Designing a minibinder against a bacterial rhodanese domain-containing protein

The binder covered a surface of a bacterial rhodanese domain-containing protein where helices presented leucines and a tyrosine among charged side chains, with loops alongside. All structures and outcomes here came from prediction, and none was measured.

Target sequence: MKLGYTDVYCFRGGIPEWRSFSYPMVVNEASMKMRIKKLKPKKLAKLMKKTDIFVVDVRPKDFKRDSSFIIGSIHCPLLDLTERYHEFPKDKQIVLTDWAMRQSPLAAKYLINEGYPVIGVLKGGIERWKHDNLPVENR

Starting binder, 63 residues: EPPDEDFAMVTVPDPDTGELKNAIVPSNPDDKGKPSKPKTVTFKSGRRVKVYFVNGKLVIEPQ

In silico complex, binder last:
């Protein structure tokens, strides 16, 4: 990985010190160029009938708008992903979802960088999945 | 309603060992002077750092 950098403040001894380092910044630059496949709901549903797909929903823990989930999916809020990604299977294809596909692409990029076999994100999120009358369960 | 909170992926070095770890952290690119909500990153060594943004700059604060 080619390292980019940003200005970084490190606090040692309680005095901030300005430094310029070769660190990746806000978004890993290689990850910004990563293409993430967007799977239409009916295509994903069809694939799930043929293959054991590991579906991860990254909506926040306190998401109040909707309590329904794709049947069999795992709820791992985006903030928890850094601590919990190692729990995911490395031998199953992985699809990320959220409410409306706003945050699932970032989660997909994260897991790809960690070596997981992500095949895409749910196009339009759970919102579109439900609009297409595909099955959910309440939790 | 989608959440209002923004996130970024960053790569953070362990200040003791040099281990690089990817993390998803809250960001606030439009909030001038106010730090973003910090995220604690724990390395294999057990070392912990707090990571946050101030004025678009990443701060790594050893614990």
């Amino acid at each position: 990985m080619k390292l980019g950098y940003t200005d970084v403040y490190c606090f040692r001894g309680g005095i901030p010190e300005w430094r310029s380092f070769s660190y990746p910044m806000v978004v890993n630059e290689a990850s910004m160029k990563m293409r993430i496949k967007k799977l239409k709901p009916k295509k994903l549903a069809k694939l799930m009938k043929k293959t054991d797909i590991f579906v991860v929903d990254v909506r926040p823990k306190d998401f109040k708008r909707d309590s329904s989930f794709i049947i069999g999916s795992i709820h791992c809020p985006l903030l928890d992903l850094t601590e919990r990604y190692h729990e995911f299977p490395k031998d199953k294809q992985i699809v990320l979802t959220d409410w409306a596909m706003r945050q699932s692409p970032l989660a997909a990029k994260y897991l790809i960088n960690e070596g997981y076999p992500v095949i895409g994100v749910l196009k339009g999120g759970i919102e579109r999945w439900k609009h297409d009358n595909l099955p959910v369960e309440n939790r | 309603e989608p959440p209002d909170e923004d996130f970024a992926m960053v790569t953070v070095p362990d200040p003791d060992t040099g281990e690089l770890k990817n993390a998803i952290v809250p960001s606030n690119p439009d909030d001038k002077g106010k730090p973003s909500k910090p995220k604690t990153v724990t390395f294999k060594s057990g070392r912990r750092v707090k990571v946050y943004f101030v004025n678009g700059k990443l701060v790594i604060e050893p614990q």

Each design applied its swaps to the current lead, initially the starting binder. Target residues are labelled as such, and all others are the binder's.

1. P13→W replaced a first-strand proline that rested on target Y23, and P15→V a loop proline with no steady partner. Predicted binding was far weaker. The model could not place the binder with confidence, perhaps because tryptophan was too bulky or the prolines had shaped the backbone.

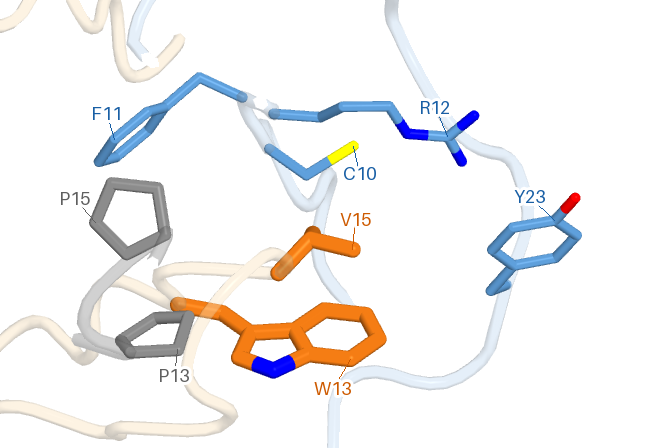
P13→W and P15→V near target F11, R12 and Y23, with old side chains gray, new ones orange and target residues blue. Only one of the repeated predictions is pictured each time, with dashes for its possible hydrogen bonds; only those that persist from model to model count as bonds in the text.

2. A8→S changed a first-strand residue that grazed target L106, and P26→R a second-strand residue lying against target L79. The pair was predicted to destabilize the complex greatly. Both kept their neighbours, but contacts elsewhere disappeared, including the backbone hydrogen bond between N22 and target Y110. A flexible, charged arginine was probably a poor substitute for a rigid ring beside leucine.

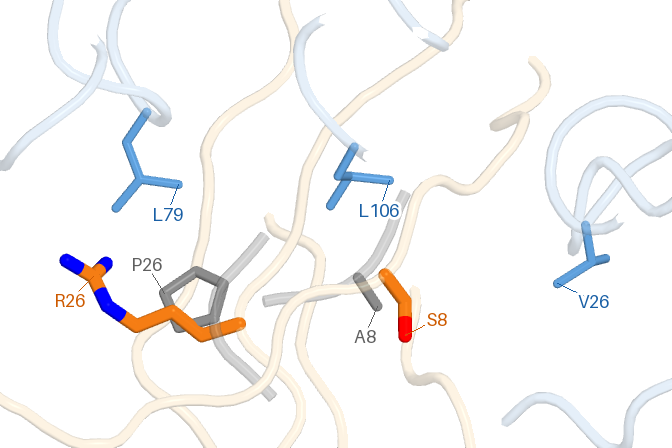
P26→R and A8→S with target V26, L79 and L106.

3. E5→L altered a loop residue that brushed target Q103, while A8→Q altered the alanine near target L106. The design was superior by the score and became the current lead. L5 made a backbone hydrogen bond to target Q103, and Q8 remained peripheral. Removing a charge may have helped this acidic loop settle, although neither swap was tested alone.

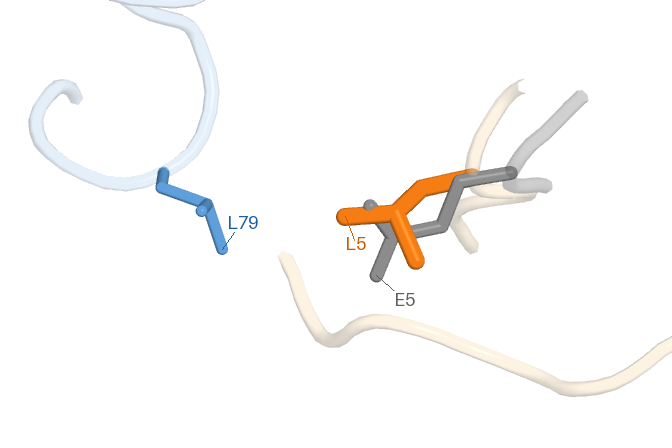
E5→L beside target L79.

4. F7→L removed a first-strand ring that touched target L78, L79 and Q103. N22→K replaced a second-strand residue that lay on target Y110 and hydrogen-bonded to target Y110 and E114. This design was far less likely to bind, by the model. No reliable arrangement emerged, plausibly because two well-connected positions were disturbed at once.

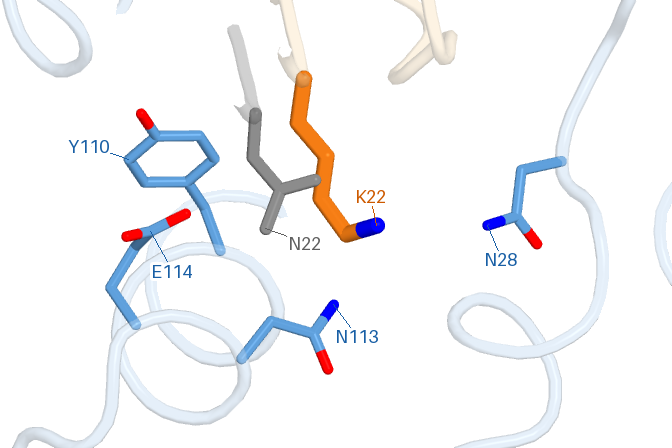
N22→K with target N28, Y110, N113 and E114.

5. N22→K, beside target Y110 and E114, was next paired with V59→H, at a fifth-strand valine touching target Y9 and F11. The swaps were predicted to be very harmful. The binder's placement was again uncertain. Suspicion fell on the shared lysine, though its companion swap could have contributed each time.

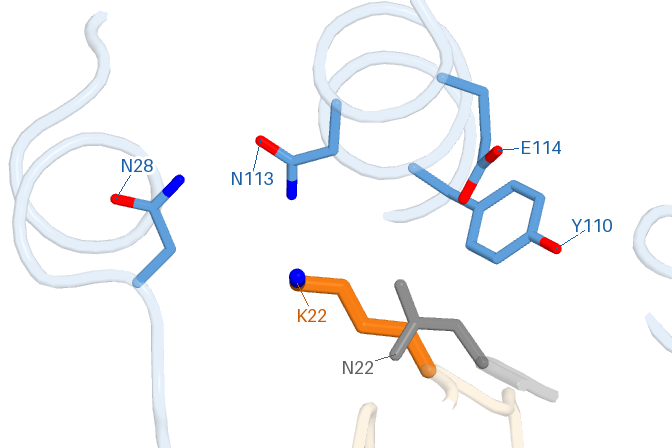
N22→K among target Y110, N113 and E114.

6. F7→Y added a hydroxyl to the ring against target L78, L79 and Q103, and K37→R changed a loop lysine that skimmed target L79. Predicted binding was much weaker. Y7 kept the same partners, but T11, I24 and V59 lost touch with target M25, L81 and F11, respectively. Accommodating a polar hydroxyl near leucines may have nudged the binder.

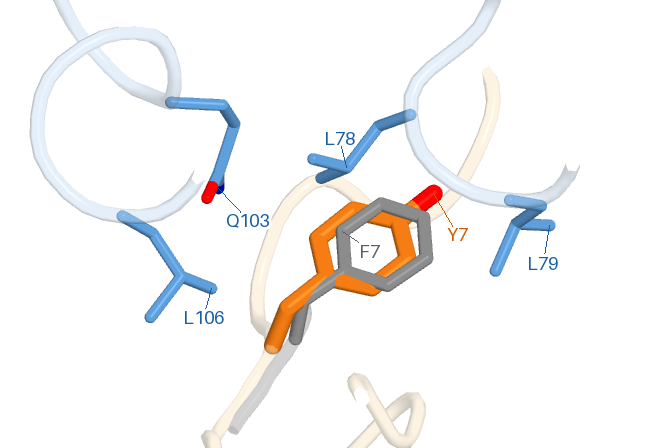
F7→Y with target L78, L79, Q103 and L106.

7. N22→R replaced the asparagine bonded to target Y110 and E114. K39→V replaced a third-strand lysine that formed a salt bridge with target E83 and a hydrogen bond to the backbone of target L79. Together they were predicted to stabilize the complex, and both were carried forward. R22 retained the contacts with target Y110, lay along target N113 and bonded to its backbone, and formed a salt bridge with target E114. V39 and A23 settled on target T82. Arginine's flat, branched tip offers more hydrogen bonds than lysine's amine, which may have distinguished them here, but valine could share the credit.

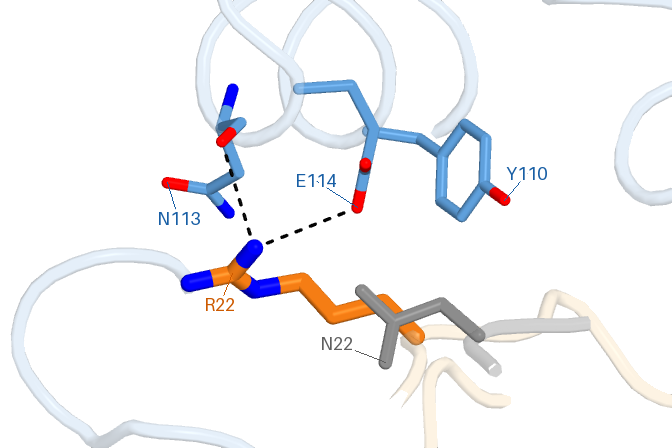
N22→R with target Y110, N113 and E114.

8. V54→L changed a fourth-strand residue without a steady partner. I60→A shortened a fifth-strand residue that touched target V8 and paired its backbone with target Y9. The swaps were predicted to be harmless but offered no gain, and were not kept. A60 lost the packing and preserved the backbone bond, suggesting that the larger side chain was dispensable.

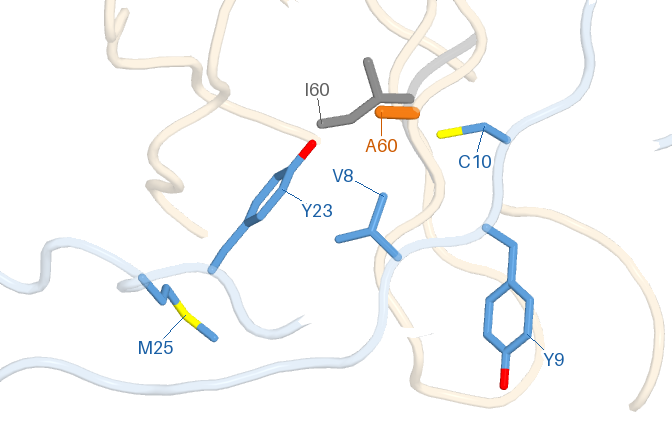
I60→A near target V8, Y9 and Y23.

9. K37→R changed the lysine now resting on target L79, and T40→L a third-strand threonine against target E83. Predicted binding was about the same, so the current lead stayed. R37 still met target L79, while L40 drew away from target E83, which gained a salt bridge with K21. This tolerance of arginine pointed to tyrosine as the likelier problem in design 6.

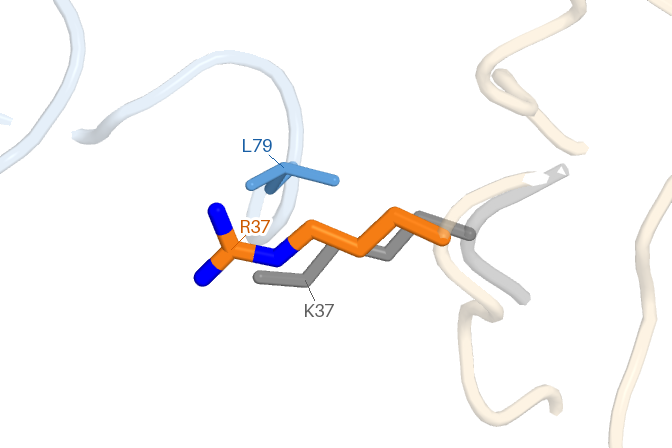
K37→R beside target L79.

10. L58→H and I60→A changed fifth-strand residues whose backbones both paired with target Y9, with I60 also touching target V8. Predicted binding was stronger, making this the current lead. The pairing gave way to H58 against target M25 and A60 against target Y23, and T40 gained a backbone hydrogen bond to target E83. The strand seemed to have found another seat. Since design 8 had included I60→A without benefit, histidine or the combination probably mattered.

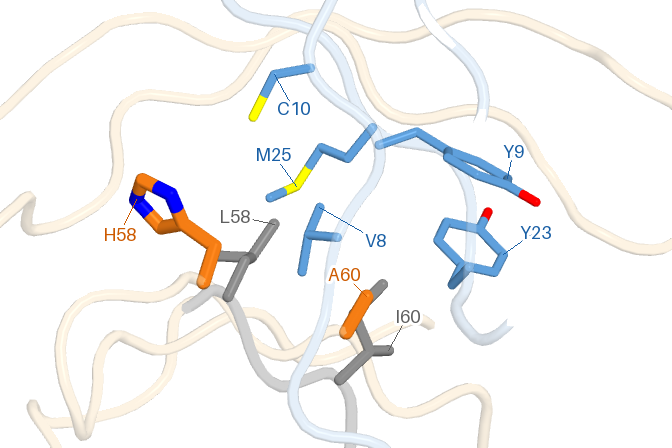
L58→H and I60→A with target V8, Y9, Y23 and M25.

11. M9→L replaced a first-strand methionine spanning target L106, K109 and Y110, and P15→I replaced the unengaged loop proline. The design was far inferior by the score. Of those partners L9 reached only target Y110, while I15 met target R12. Branched leucine probably lacked methionine's reach, though losing the proline, as in design 1, may also have been costly.

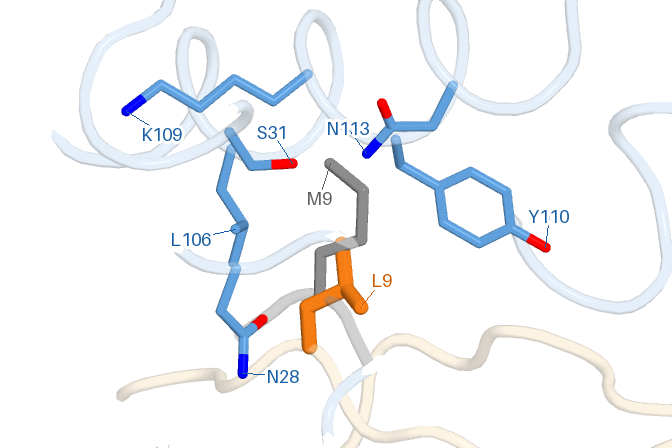
M9→L with target L106, K109 and Y110.

12. V10→F enlarged a first-strand residue on target M25, and E61→L changed a fifth-strand residue with no lasting contact. The pair was predicted to be harmful. F10 spread over target M25, V26 and V27, and L61 reached target F11, but A23 left target T82. Extra packing on the loops may have come at the expense of fit against the helices.

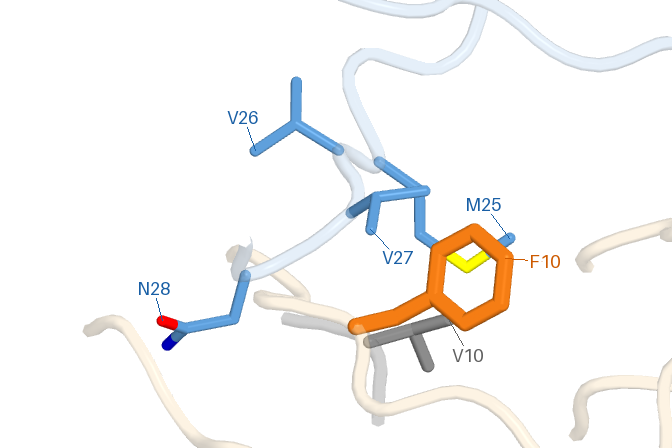
V10→F with target M25, V26 and V27.

13. R47→K changed a fourth-strand residue lacking a steady partner, and V59→T a valine that now only grazed target V8. The design was level by the score and was set aside. The binder shifted and T59 met target S22, suggesting that this edge could sit in comparably favorable ways.

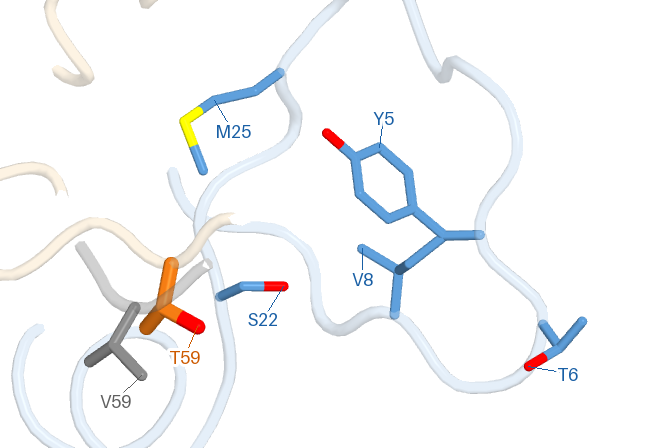
V59→T near target V8, S22 and M25.

14. L5→A trimmed the residue with a backbone bond to target Q103, and R22→Q replaced the arginine engaging target Y110, N113 and E114. The result was less likely to bind, by the model. A5 lost its hydrogen bond. Q22 held on to target Y110 and bonded to target N28, but gave up target N113 and the salt bridge. A neutral amide probably could not replace that charge pairing, although either swap could have contributed.

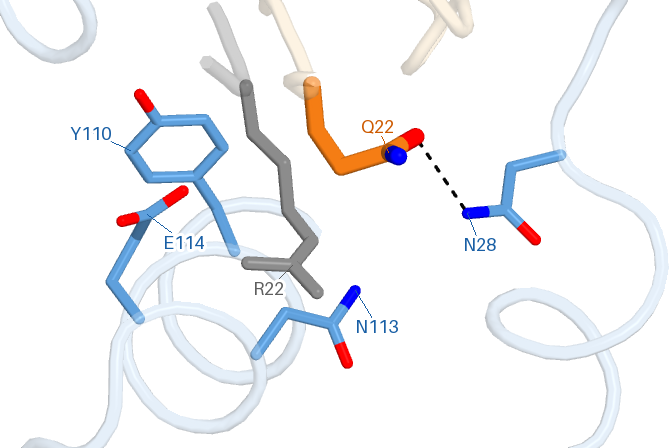
R22→Q with target N28, Y110, N113 and E114.

15. D6→N changed a loop residue in glancing contact with target R102 and Q103, and Q8→V one similarly close to target L106. Predicted binding was essentially unchanged, and neither swap was retained. V8 and M9 picked up target M32, and H58 picked up target T6, but these additions apparently counted for little.

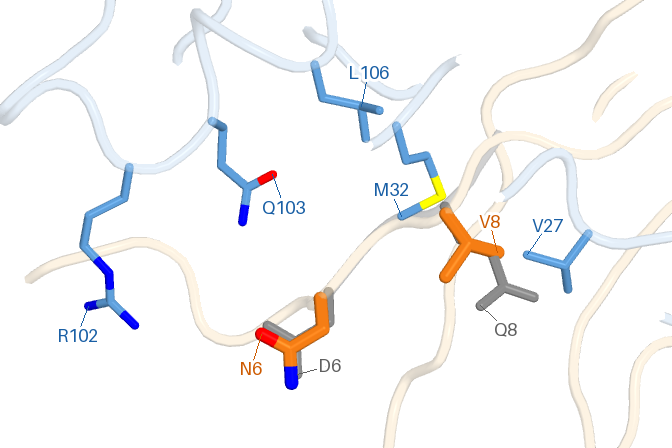
Q8→V and D6→N with target M32, R102, Q103 and L106.

16. F43→H in the third strand and Q63→R at the chain's end both replaced residues with no consistent target contact. They were predicted to destabilize the complex severely. The model found no dependable placement, which the old contacts did not explain. Possibly the phenylalanine had supported the binder's own fold.

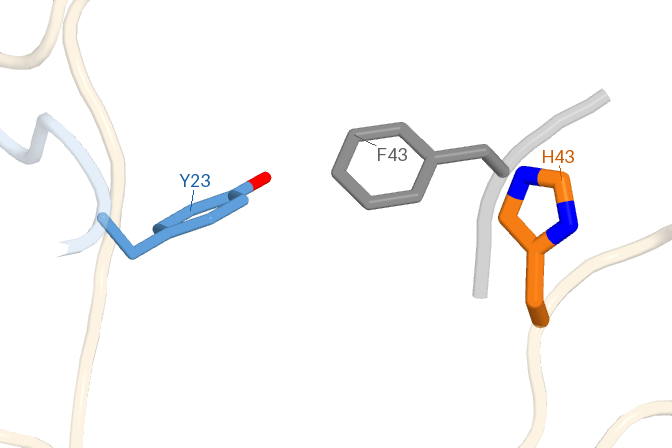
F43→H near target Y23, with the variant laid onto the earlier design's pose.

17. I24→K replaced a second-strand residue nestled among target L78, L106 and Y110, with a backbone bond to target T82. V39→L enlarged the valine on target T82. By the model, binding became far less likely. No convincing complex emerged, probably because burying lysine's charge among hydrophobic side chains is costly, though leucine may have added crowding.

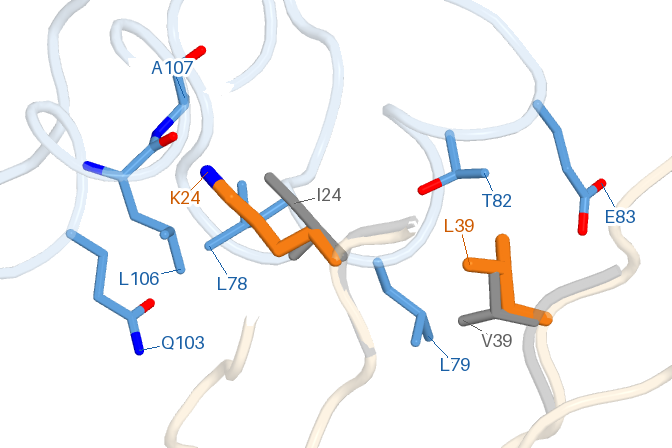
I24→K and V39→L near target L78, T82 and L106, with the variant laid onto the earlier design's pose.

18. D6→E lengthened the residue skimming target R102 and Q103, and F7→N removed the ring against target L78, L79 and Q103. Much weaker binding was predicted. E6 had no steady partner. N7 touched target L78 and hydrogen-bonded to target Q103, but both it and K37 lost target L79. The new polar bond apparently could not repay the lost hydrophobic packing.

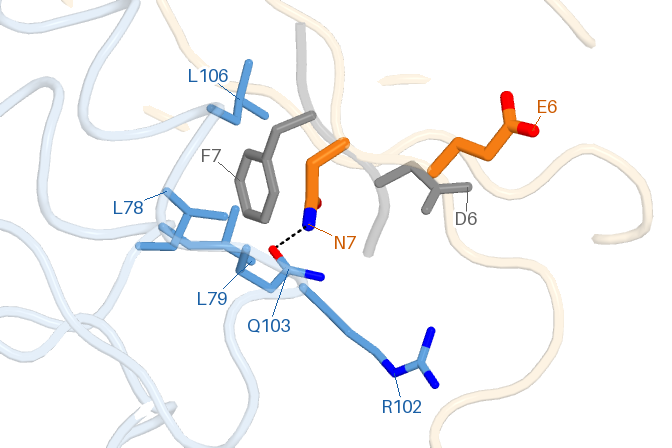
F7→N and D6→E with target L78, L79, R102 and Q103.

19. V59→P and P62→E changed the fifth strand, where the valine brushed target V8 and the proline no longer had a steady partner. The swaps were predicted to be very harmful. Neither new residue held a target contact, and the binder shifted, bringing K50 and Y52 to target Y9 and breaking the bond between T40 and target E83. Proline lacks a backbone amide hydrogen and may have distorted the strand at position 59.

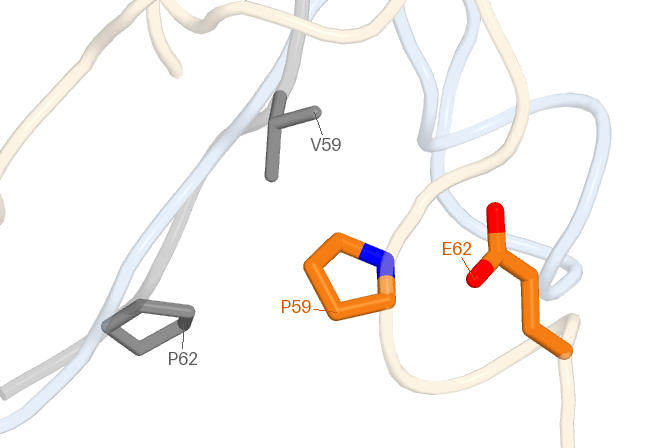
V59→P and P62→E, with the old binder laid onto the new pose.

The best overall was design 10, whose predicted binding was far stronger than the starting binder's, with a confidently modelled interface. It carried E5→L, A8→Q, N22→R, K39→V, L58→H and I60→A.

Final binder: EPPDLDFQMVTVPDPDTGELKRAIVPSNPDDKGKPSKPVTVTFKSGRRVKVYFVNGKHVAEPQ

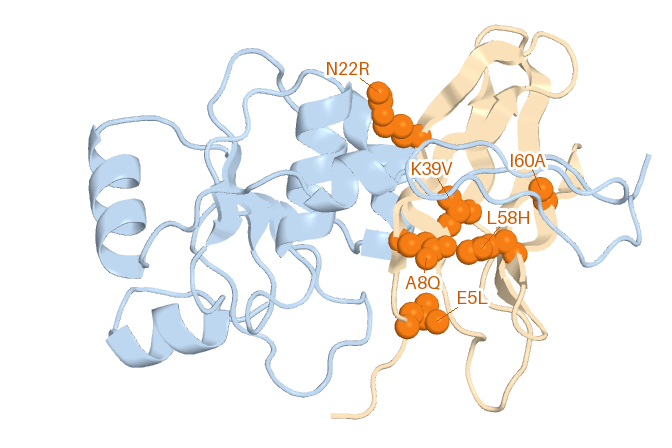
The final complex, with the target pale blue, the binder pale orange and side chains that differ from the start as orange spheres.

The predictions favored a hydrophobic centre: phenylalanine at binder position 7 against target L78 and L79, a long, flexible methionine at 9 across target L106, K109 and Y110, and isoleucine at 24 among target L78, L106 and Y110. Beside it they favored arginine at 22, paired with target E114, and a compact valine at 39 on target T82. At the edges, the preferred design placed L5 by target Q103, H58 on target M25 and A60 on target Y23. Binder positions 8 and 37 appeared more permissive.

Because swaps came in pairs, these individual preferences remained inferences. The predictions disfavored designs with a smaller or more polar residue at 7, leucine at 9, a bulky ring at 10, lysine at 22 or 24, or glutamine in place of R22. They also argued against putting proline at 59 or replacing P13, P15, P26 or F43, which may have maintained the binder's shape whether or not they touched the target.